The target is the chemotaxis protein CheW from a Gemmatimonadaceae bacterium.

Target sequence: MGSTRTLLFRVGERVYGCDIAAVREIVPFRPATRLPGAPPYVLGLINLRGILTTVLDLGGWLEPERSPAEGGSIVLVDHGARHVGLAVDEMLDVQGIVPEPLGDVASGRGGVLKGVGRMDETVVILLDVSTLVEQVLA

Starting binder sequence: MSKEEREVFEEIKNSPLFKEALKKLGDKIKSVKLNPELHLLVPNYKGPAITIKAEDDDDVIVFYLTKDGEVEAVKVQ

Here is the predicted structure of the unmutated complex.
Amino acid sequence: MGSTRTLLFRVGERVYGCDIAAVREIVPFRPATRLPGAPPYVLGLINLRGILTTVLDLGGWLEPERSPAEGGSIVLVDHGARHVGLAVDEMLDVQGIVPEPLGDVASGRGGVLKGVGRMDETVVILLDVSTLVEQVLA
Amino acid sequence: MSKEEREVFEEIKNSPLFKEALKKLGDKIKSVKLNPELHLLVPNYKGPAITIKAEDDDDVIVFYLTKDGEVEAVKVQ
């Protein structure tokens, strides 16, 4: 039951985390080129040194009535051959987080919310990035 | 490459929009790539895309088939 090195970030009023091993790079937020007809939580494509990356509005996916992301950071992850960026409101830290299962109530997001942990007195919601990408881009 | 993907690539390649882009860019073209992964990144699009990178510009122009059967392009910066 050891800690996992976890990238911590804020979306809305909540703190989330993911395994830093899943993270390729973190870049400042930048506007994405939208393709017509994409779901609202798909902001569009960005061009990172000639590599097209899909930017997902994590806040918009978690809370569909939220305004689209306009700032913060993009957490770059790769999922197979897919280049994906998660727009988040604020980067916080990298810490060792001891995960605890969410129980029945929290497993309703199809495995995307894989547990919780704590940063001092703050609850951290732990995300499975691979599962999230699969669900959002399915 | 699937038969559906090949058909989309041919439709894009034969479109006036794509042909005009090749003509206007000419010697500036750095690469033209068949990008089968784009349909996996943006649901609602009909299959893959063709991308053009120009030599003097880091921008990528993406040609894709809309669900209405039209070929469109966007420039990604």
């Amino acid at each position: 039951m050891g800690s996992t090195r976890t990238l911590l970030f804020r979306v809305g009023e909540r703190v989330y985390g993911c395994d830093i091993a899943a993270v390729r790079e973190i870049v400042p937020f930048r506007p994405a080129t939208r393709l017509p007809g994409a779901p609202p939580y798909v902001l569009g494509l960005i061009n990172l040194r000639g590599i097209l990356t899909t930017v997902l509005d994590l806040g918009g996916w978690l809370e569909p009535e939220r305004s689209p992301a306009e700032g913060g950071s993009i957490v770059l992850v790769d999922h197979g051959a897919r280049h994906v960026g998660l727009a988040v409101d604020e980067m916080l830290d990298v810490q060792g987080i001891v995960p605890e299962p969410l129980g029945d109530v929290a497993s309703g997001r199809g495995g995307v919310l894989k547990g919780v942990g704590r940063m001092d007195e703050t609850v951290v919601i732990l995300l499975d990035v691979s599962t999230l990408v699969e669900q959002v881009l399915a | 490459m699937s038969k559906e993907e090949r058909e989309v690539f041919e439709e894009i390649k034969n479109s006036p929009l794509f042909k005009e882009a090749l003509k206007k860019l000419g010697d500036k073209i750095k690469s033209v790539k068949l990008n089968p992964e784009l349909h996996l990144l943006v649901p609602n699009y009909k299959g893959p895309a063709i991308t053009i990178k120009a030599e003097d510009d880091d921008d990528v122009i993406v040609f894709y088939l809309t669900k209405d059967g039209e070929v469109e392009a966007v420039k990604v910066q």

Every structure and every effect on binding described here comes from computation, not from measurement.

What does L38E+L41F+V60A do to the starting binder? L38 grazes the target's L45, while L41 rests against its T54 and V60 against its L52.

Prediction: The effect is strongly negative. No reliable binding pose emerges, so the new contacts are unknown. Adding charge, adding bulk and shortening a side chain could each disturb hydrophobic packing.

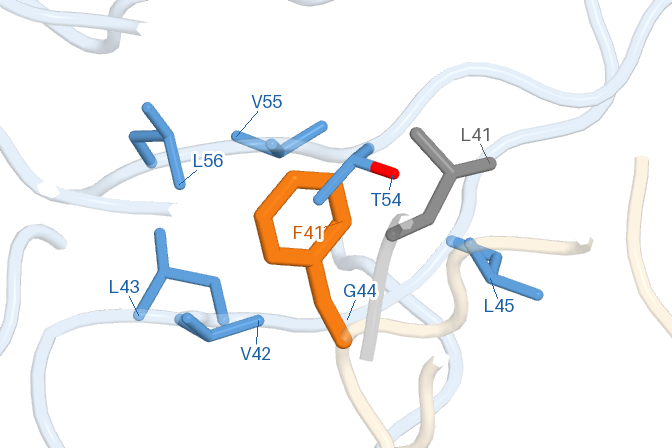
L41F, overlaid on the earlier pose near the target's L45 and T54, with the old side chain gray, the new one orange and target residues blue. Only one of the repeated predictions is pictured each time, with dashes for its possible hydrogen bonds; only those that persist from model to model count as bonds in the text.

How about L40W+Y64I+V76D+Q77A? L40 touches the target's R82 and Y64 its L35. V76 nestles among the target's T33, L45, I46, N47 and L52. The backbones of V76 and Q77 hydrogen-bond to the target's N47 and R30, respectively.

Prediction: This step impairs binding, and the model cannot place the binder with confidence. Aspartate in the largely hydrophobic surroundings of position 76 is one suspect, since burying a charge is costly.

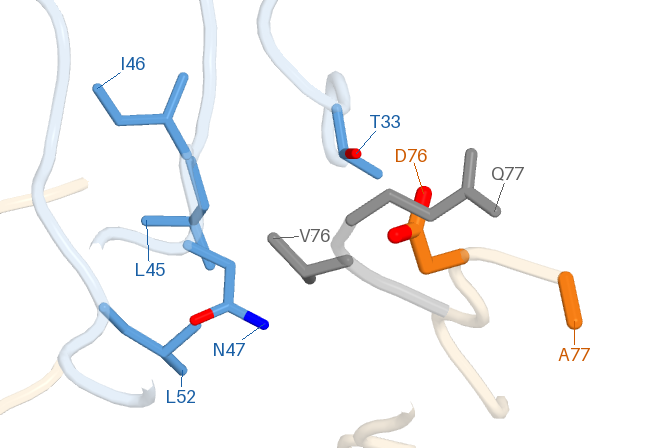
V76D+Q77A, overlaid on the earlier pose beside the target's T33, L45, N47 and L52.

What happens with E37R+N44G+V62A+L65A? E37 lies against the target's A81, and N44 hydrogen-bonds to the backbone of its G37. V62 brushes the target's L52, while L65 has no lasting contact.

Prediction: Binding is heavily impaired, with no trustworthy pose. Reversing a charge or removing the asparagine's hydrogen bond might be responsible, but the replacements cannot be separated.

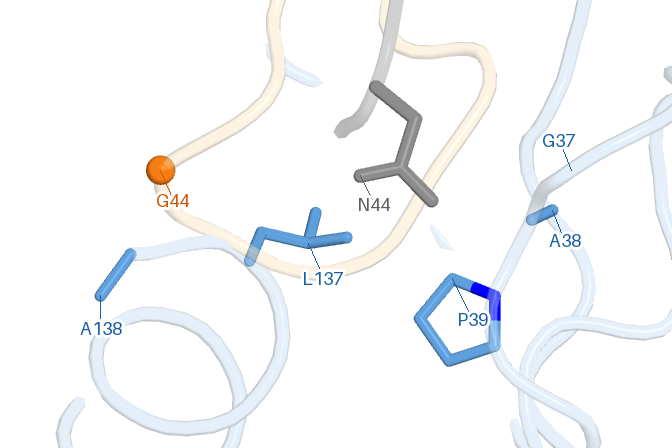
N44G, overlaid on the earlier pose near the target's G37, A38 and P39.

How does V62S+V76I fare? V62 sits at the fringe of the target's L52, and V76 is surrounded by its T33, L45, I46, N47 and L52.

Prediction: The effect is negative, and the pose is uncertain. Serine may be too polar for its site, or isoleucine too large for a space that valine already fills.

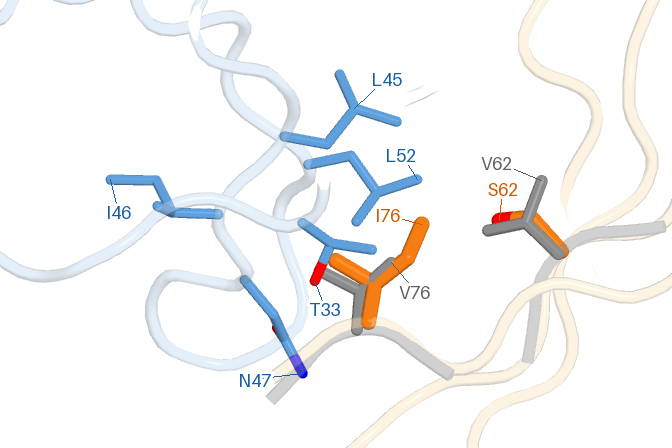
V76I+V62S with the target's T33, L45, I46, N47 and L52.

And L38V+V74Y+V76I+Q77R? L38 skims the target's L45, and V74 meets its T33 and L35. V76 occupies its niche by the target's L45 and L52, while Q77's backbone bonds to the target's R30.

Prediction: A large negative effect follows, again without a dependable pose. Enlarging both valines on the same strand may crowd the interface.

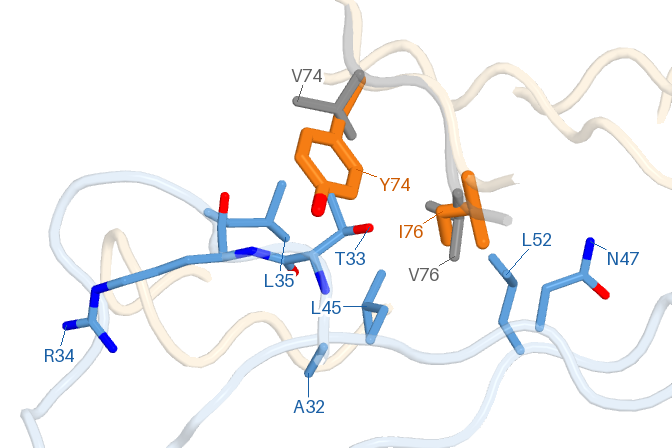
V76I+V74Y, overlaid on the earlier pose near the target's T33, L35, L45 and L52.

What comes of V60I+V62L? Both valines lie on the binder's third strand, where V60 presses on the target's L52 and V62 only just reaches it.

Prediction: Binding improves, and this becomes the working design. I60 contacts the target's N47 and G50 as well as L52, and L62 reaches its L35. The binder's K75 and Q77 gain backbone hydrogen bonds to the target's T33 and N47, although V74 loses the target's L35. Slightly longer hydrophobic side chains probably fill space the valines leave open.

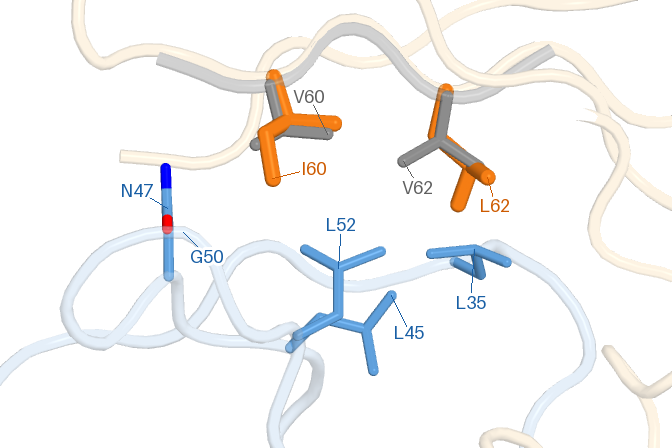
V60I+V62L with the target's L35, N47, G50 and L52.

What does L41I+P43Q+I60V change? L41 touches the target's L52 and bonds through its backbone to T54. P43 lies against the target's P39, V42 and L137, and I60 spans its N47, G50 and L52.

Prediction: The step has a negative effect. I41 contacts the target's V42, T54 and L137, but Q43 merely grazes its G37 and V60 keeps only its L52. The binder's N44 and K75 lose hydrogen bonds. Thinner packing at 43 and 60 is a plausible cause.

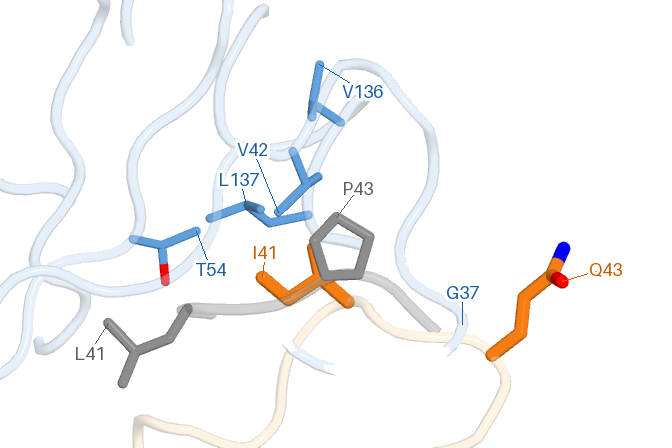
L41I+P43Q near the target's G37, V42, T54 and L137, with the old binder overlaid on the new pose.

Where does H39P+L41A+G47R lead? All are loop positions. H39 brushes the target's L137, L41 engages its L52 and T54, and G47 makes no regular contact.

Prediction: The effect is positive, so these replacements join the working design. The new P39 and A41 touch the target only lightly, and R47 sits near the target's R82 despite their like charges. However, the binder's E37 gains a salt bridge to R82, L38 meets the target's L52, and L40 meets its T54. The loop may be settling into an arrangement that makes better use of these neighbors.

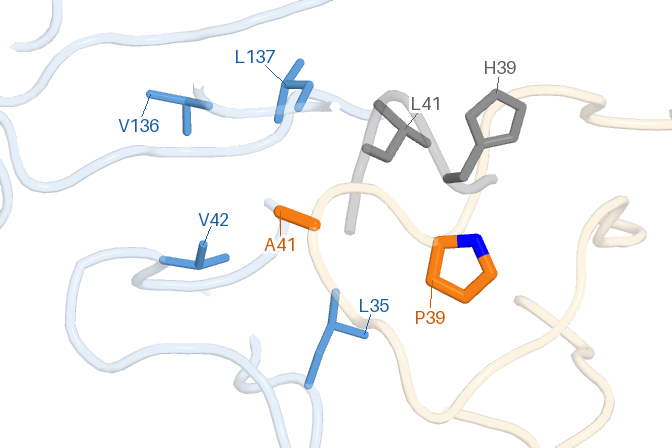
L41A+H39P near the target's L35, V42, V136 and L137, with the old binder overlaid on the new pose.

What about V42G+Y45R? The binder's V42 rests on the target's L35 and A38, and Y45 hydrogen-bonds to the backbone of its P36.

Prediction: Binding is severely impaired. The binder shifts, G42 makes only glancing contacts, and R45 reaches the target's L137 backbone and A138. The binder's L38 and L40 leave the target's L52 and T54. The valine and tyrosine may together hold this loop in position.

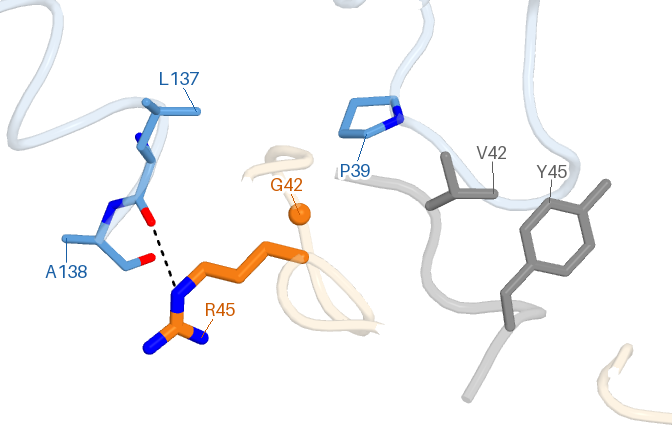
V42G+Y45R near the target's P39, L137 and A138, with the old binder overlaid on the new pose.

How does the binder respond to E37W+P39N+L40F+K75H? E37 pairs with the target's R82, and L40 contacts its T54 and L137. The binder's P39 and K75 skim the target's L35 and T33, respectively.

Prediction: The effect is markedly negative. W37 and N39 find no stable partner, F40 leans on the target's R82, and H75's backbone bonds to its T33. Losing the salt bridge and the leucine's packing likely outweighs that bond.

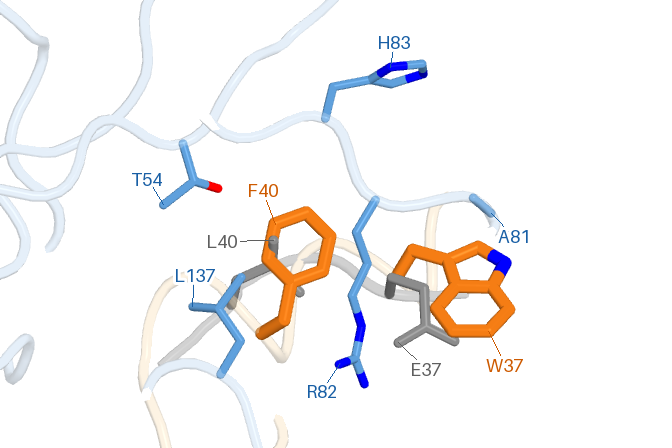
L40F+E37W with the target's T54, A81, R82 and L137.

What follows from P39N+T51Y+D58N? The binder's P39 and T51 lightly touch the target's L35 and L52, respectively, and D58's backbone bonds to its N47.

Prediction: These replacements impair binding. N58 keeps the bond and adds contact with the target's R49 and G50, but N39 makes only faint contact and Y51 nothing lasting. The pose moves, separating E37 from the target's R82 and L40 from its T54, which may explain the decline.

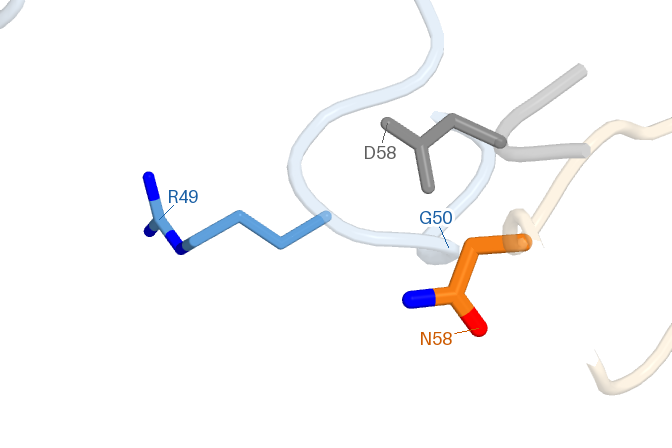
D58N with the target's R49 and G50.

What is the effect of Y45W+D59E+I60R+Y64F? Y45 bonds to the backbone of the target's P36, which Y64 grazes. D59 brushes the target's N47, and I60 covers its N47, G50 and L52.

Prediction: It is negative. In a shifted pose, W45 meets the target's L35 and F64 its P36, while E59 stays peripheral. R60 bonds to the target's G50 backbone and still touches L52. These gains apparently cannot offset losing the tyrosine's hydrogen bond, the E37 salt bridge and earlier packing by L38 and L40.

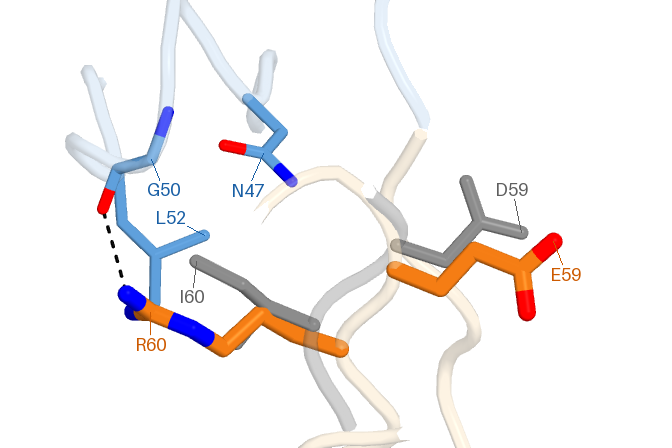
I60R+D59E with the target's N47, G50 and L52.

How does L38R+D59A+I60M+Q77D turn out? L38 and I60 both lie on the target's L52, with I60 also reaching N47 and G50. D59 skims the target's N47, and Q77's backbone bonds to its R30.

Prediction: Binding is impaired. A59, M60 and D77 preserve the old contacts. R38 forms hydrogen bonds with the target's R82 and L137 but brings positive charge near R82, and the E37 salt bridge disappears. Trading a hydrophobic contact for that repulsion is a likely contributor.

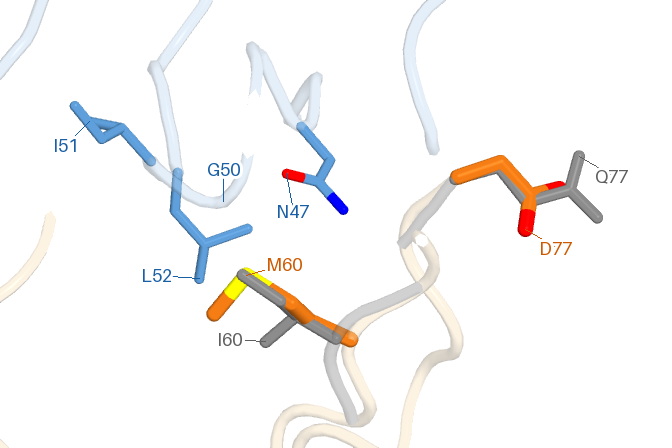
I60M+Q77D with the target's N47, G50, I51 and L52.

What happens with L38F+L40Y+R47F+K75R? L38 contacts the target's L52, and L40 its T54 and L137. The binder's R47 is near the target's R82, and K75 grazes its T33.

Prediction: The step is strongly negative. F38 adds the target's L45, but Y40 gives up its T54, F47 has no consistent contact and R75 remains marginal. E37 loses its salt bridge, and the binder's V42 leaves the target's L35. The rings may be too bulky for this loop arrangement, and removing the like-charge pair does not compensate.

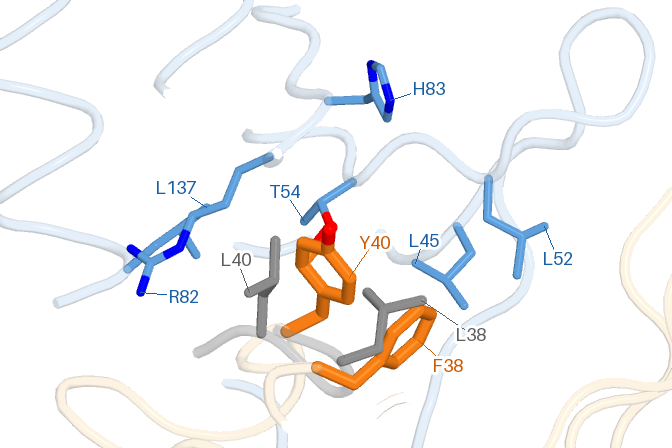
L40Y+L38F with the target's L45, L52, T54, R82 and L137.

And L40S+T51K? L40 lies against the target's T54 and L137, while T51 sits at the edge of its L52.

Prediction: Binding suffers greatly. S40 hydrogen-bonds to the backbone of the target's L137 and A138, and K51 still hardly reaches its L52. The binder's L38 loses the target's L52, and V76 its T33. Polar bonds seem a poor substitute for leucine's packing, though the lysine may share the blame.

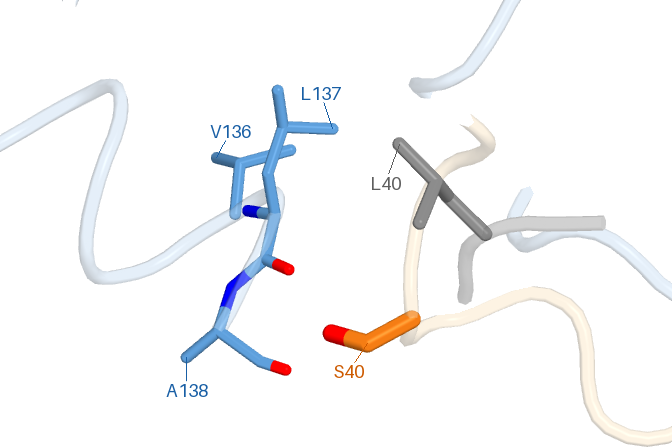
L40S near the target's V136, L137 and A138, with the old binder overlaid on the new pose.

What does K33E+T51L+L65A+Q77P bring? The binder's K33 and L65 have no persistent target contact. T51 brushes the target's L52, and Q77's backbone bonds to its R30.

Prediction: The effect is positive, and all of these replacements enter the working design. L51 now packs against the target's L52, as does L62. P77 keeps the backbone bond, while E33 and A65 remain out of contact. The binder's E37 gains the target's A81, and K53 bonds to its G50 backbone. Fuller hydrophobic cover of L52 is a plausible reason, though no replacement is tested alone.

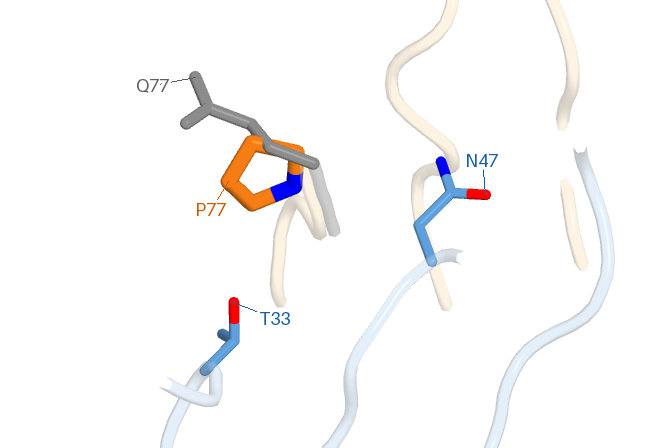
Q77P with the target's T33 and N47.

How does Y45N+D59Y+I60M+L62F fare? Y45 bonds to the target's P36 backbone, and D59 grazes its N47. I60 and L62 share the target's L52, with I60 also touching N47 and G50.

Prediction: The effect is sharply negative. M60 adds the target's I51, F62 trades its L52 for L35 and L45, and Y59 stays marginal. N45 loses hold, and the binder's V42 leaves the target's L35 and A38. The large ring at 62 or the missing tyrosine may unseat the loop.

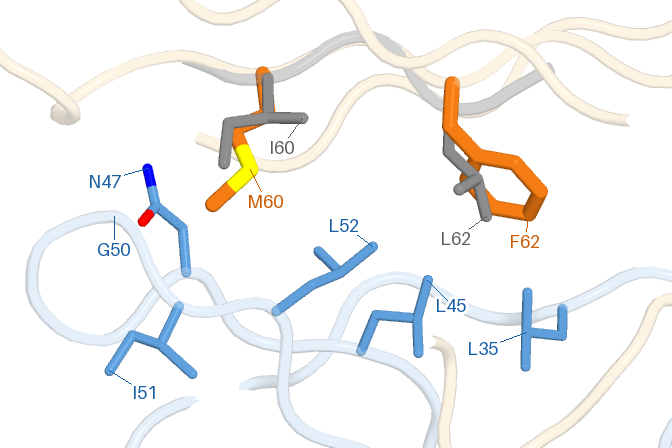
I60M+L62F with the target's L35, L45, N47, G50, I51 and L52.

The best design overall carries K33E+H39P+L41A+G47R+T51L+V60I+V62L+L65A+Q77P. It is predicted to bind far better than the starting binder, with a confidently modelled interface.

Final sequence: MSKEEREVFEEIKNSPLFKEALKKLGDKIKSVELNPELPLAVPNYKRPAILIKAEDDDDIILFYATKDGEVEAVKVP

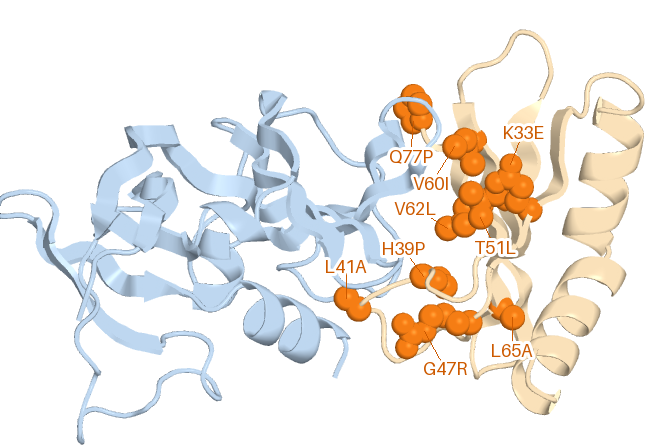
The final complex, with the target pale blue, the binder pale orange and side chains that differ from the start shown as orange spheres.

What does this target want from a binder? The predictions favor medium-sized aliphatic side chains around the target's L52, supplied by the binder's L38, L51, I60, L62 and V76. The target's L35 is covered by the binder's V42, Y64 and V74. Leucine is favored at binder position 40, against the target's T54, R82 and L137, with the small A41 beside it.

Polar contacts frame this packing. The favored design keeps an acid at binder position 37 to pair with the target's R82, and side chains at 45 and 53 that donate hydrogen bonds to the backbone of the target's P36 and G50. The binder's backbone bonds to the target's N47 at positions 58 and 76, and to its R30 at 77, where proline is tolerated.

The predictions disfavor designs with aromatic rings at binder positions 38, 40, 62 or 74, with charged or small polar residues in place of the packing side chains, or without E37, V42, Y45 or V76. Since every step combines replacements, these are trends rather than proven effects of single residues.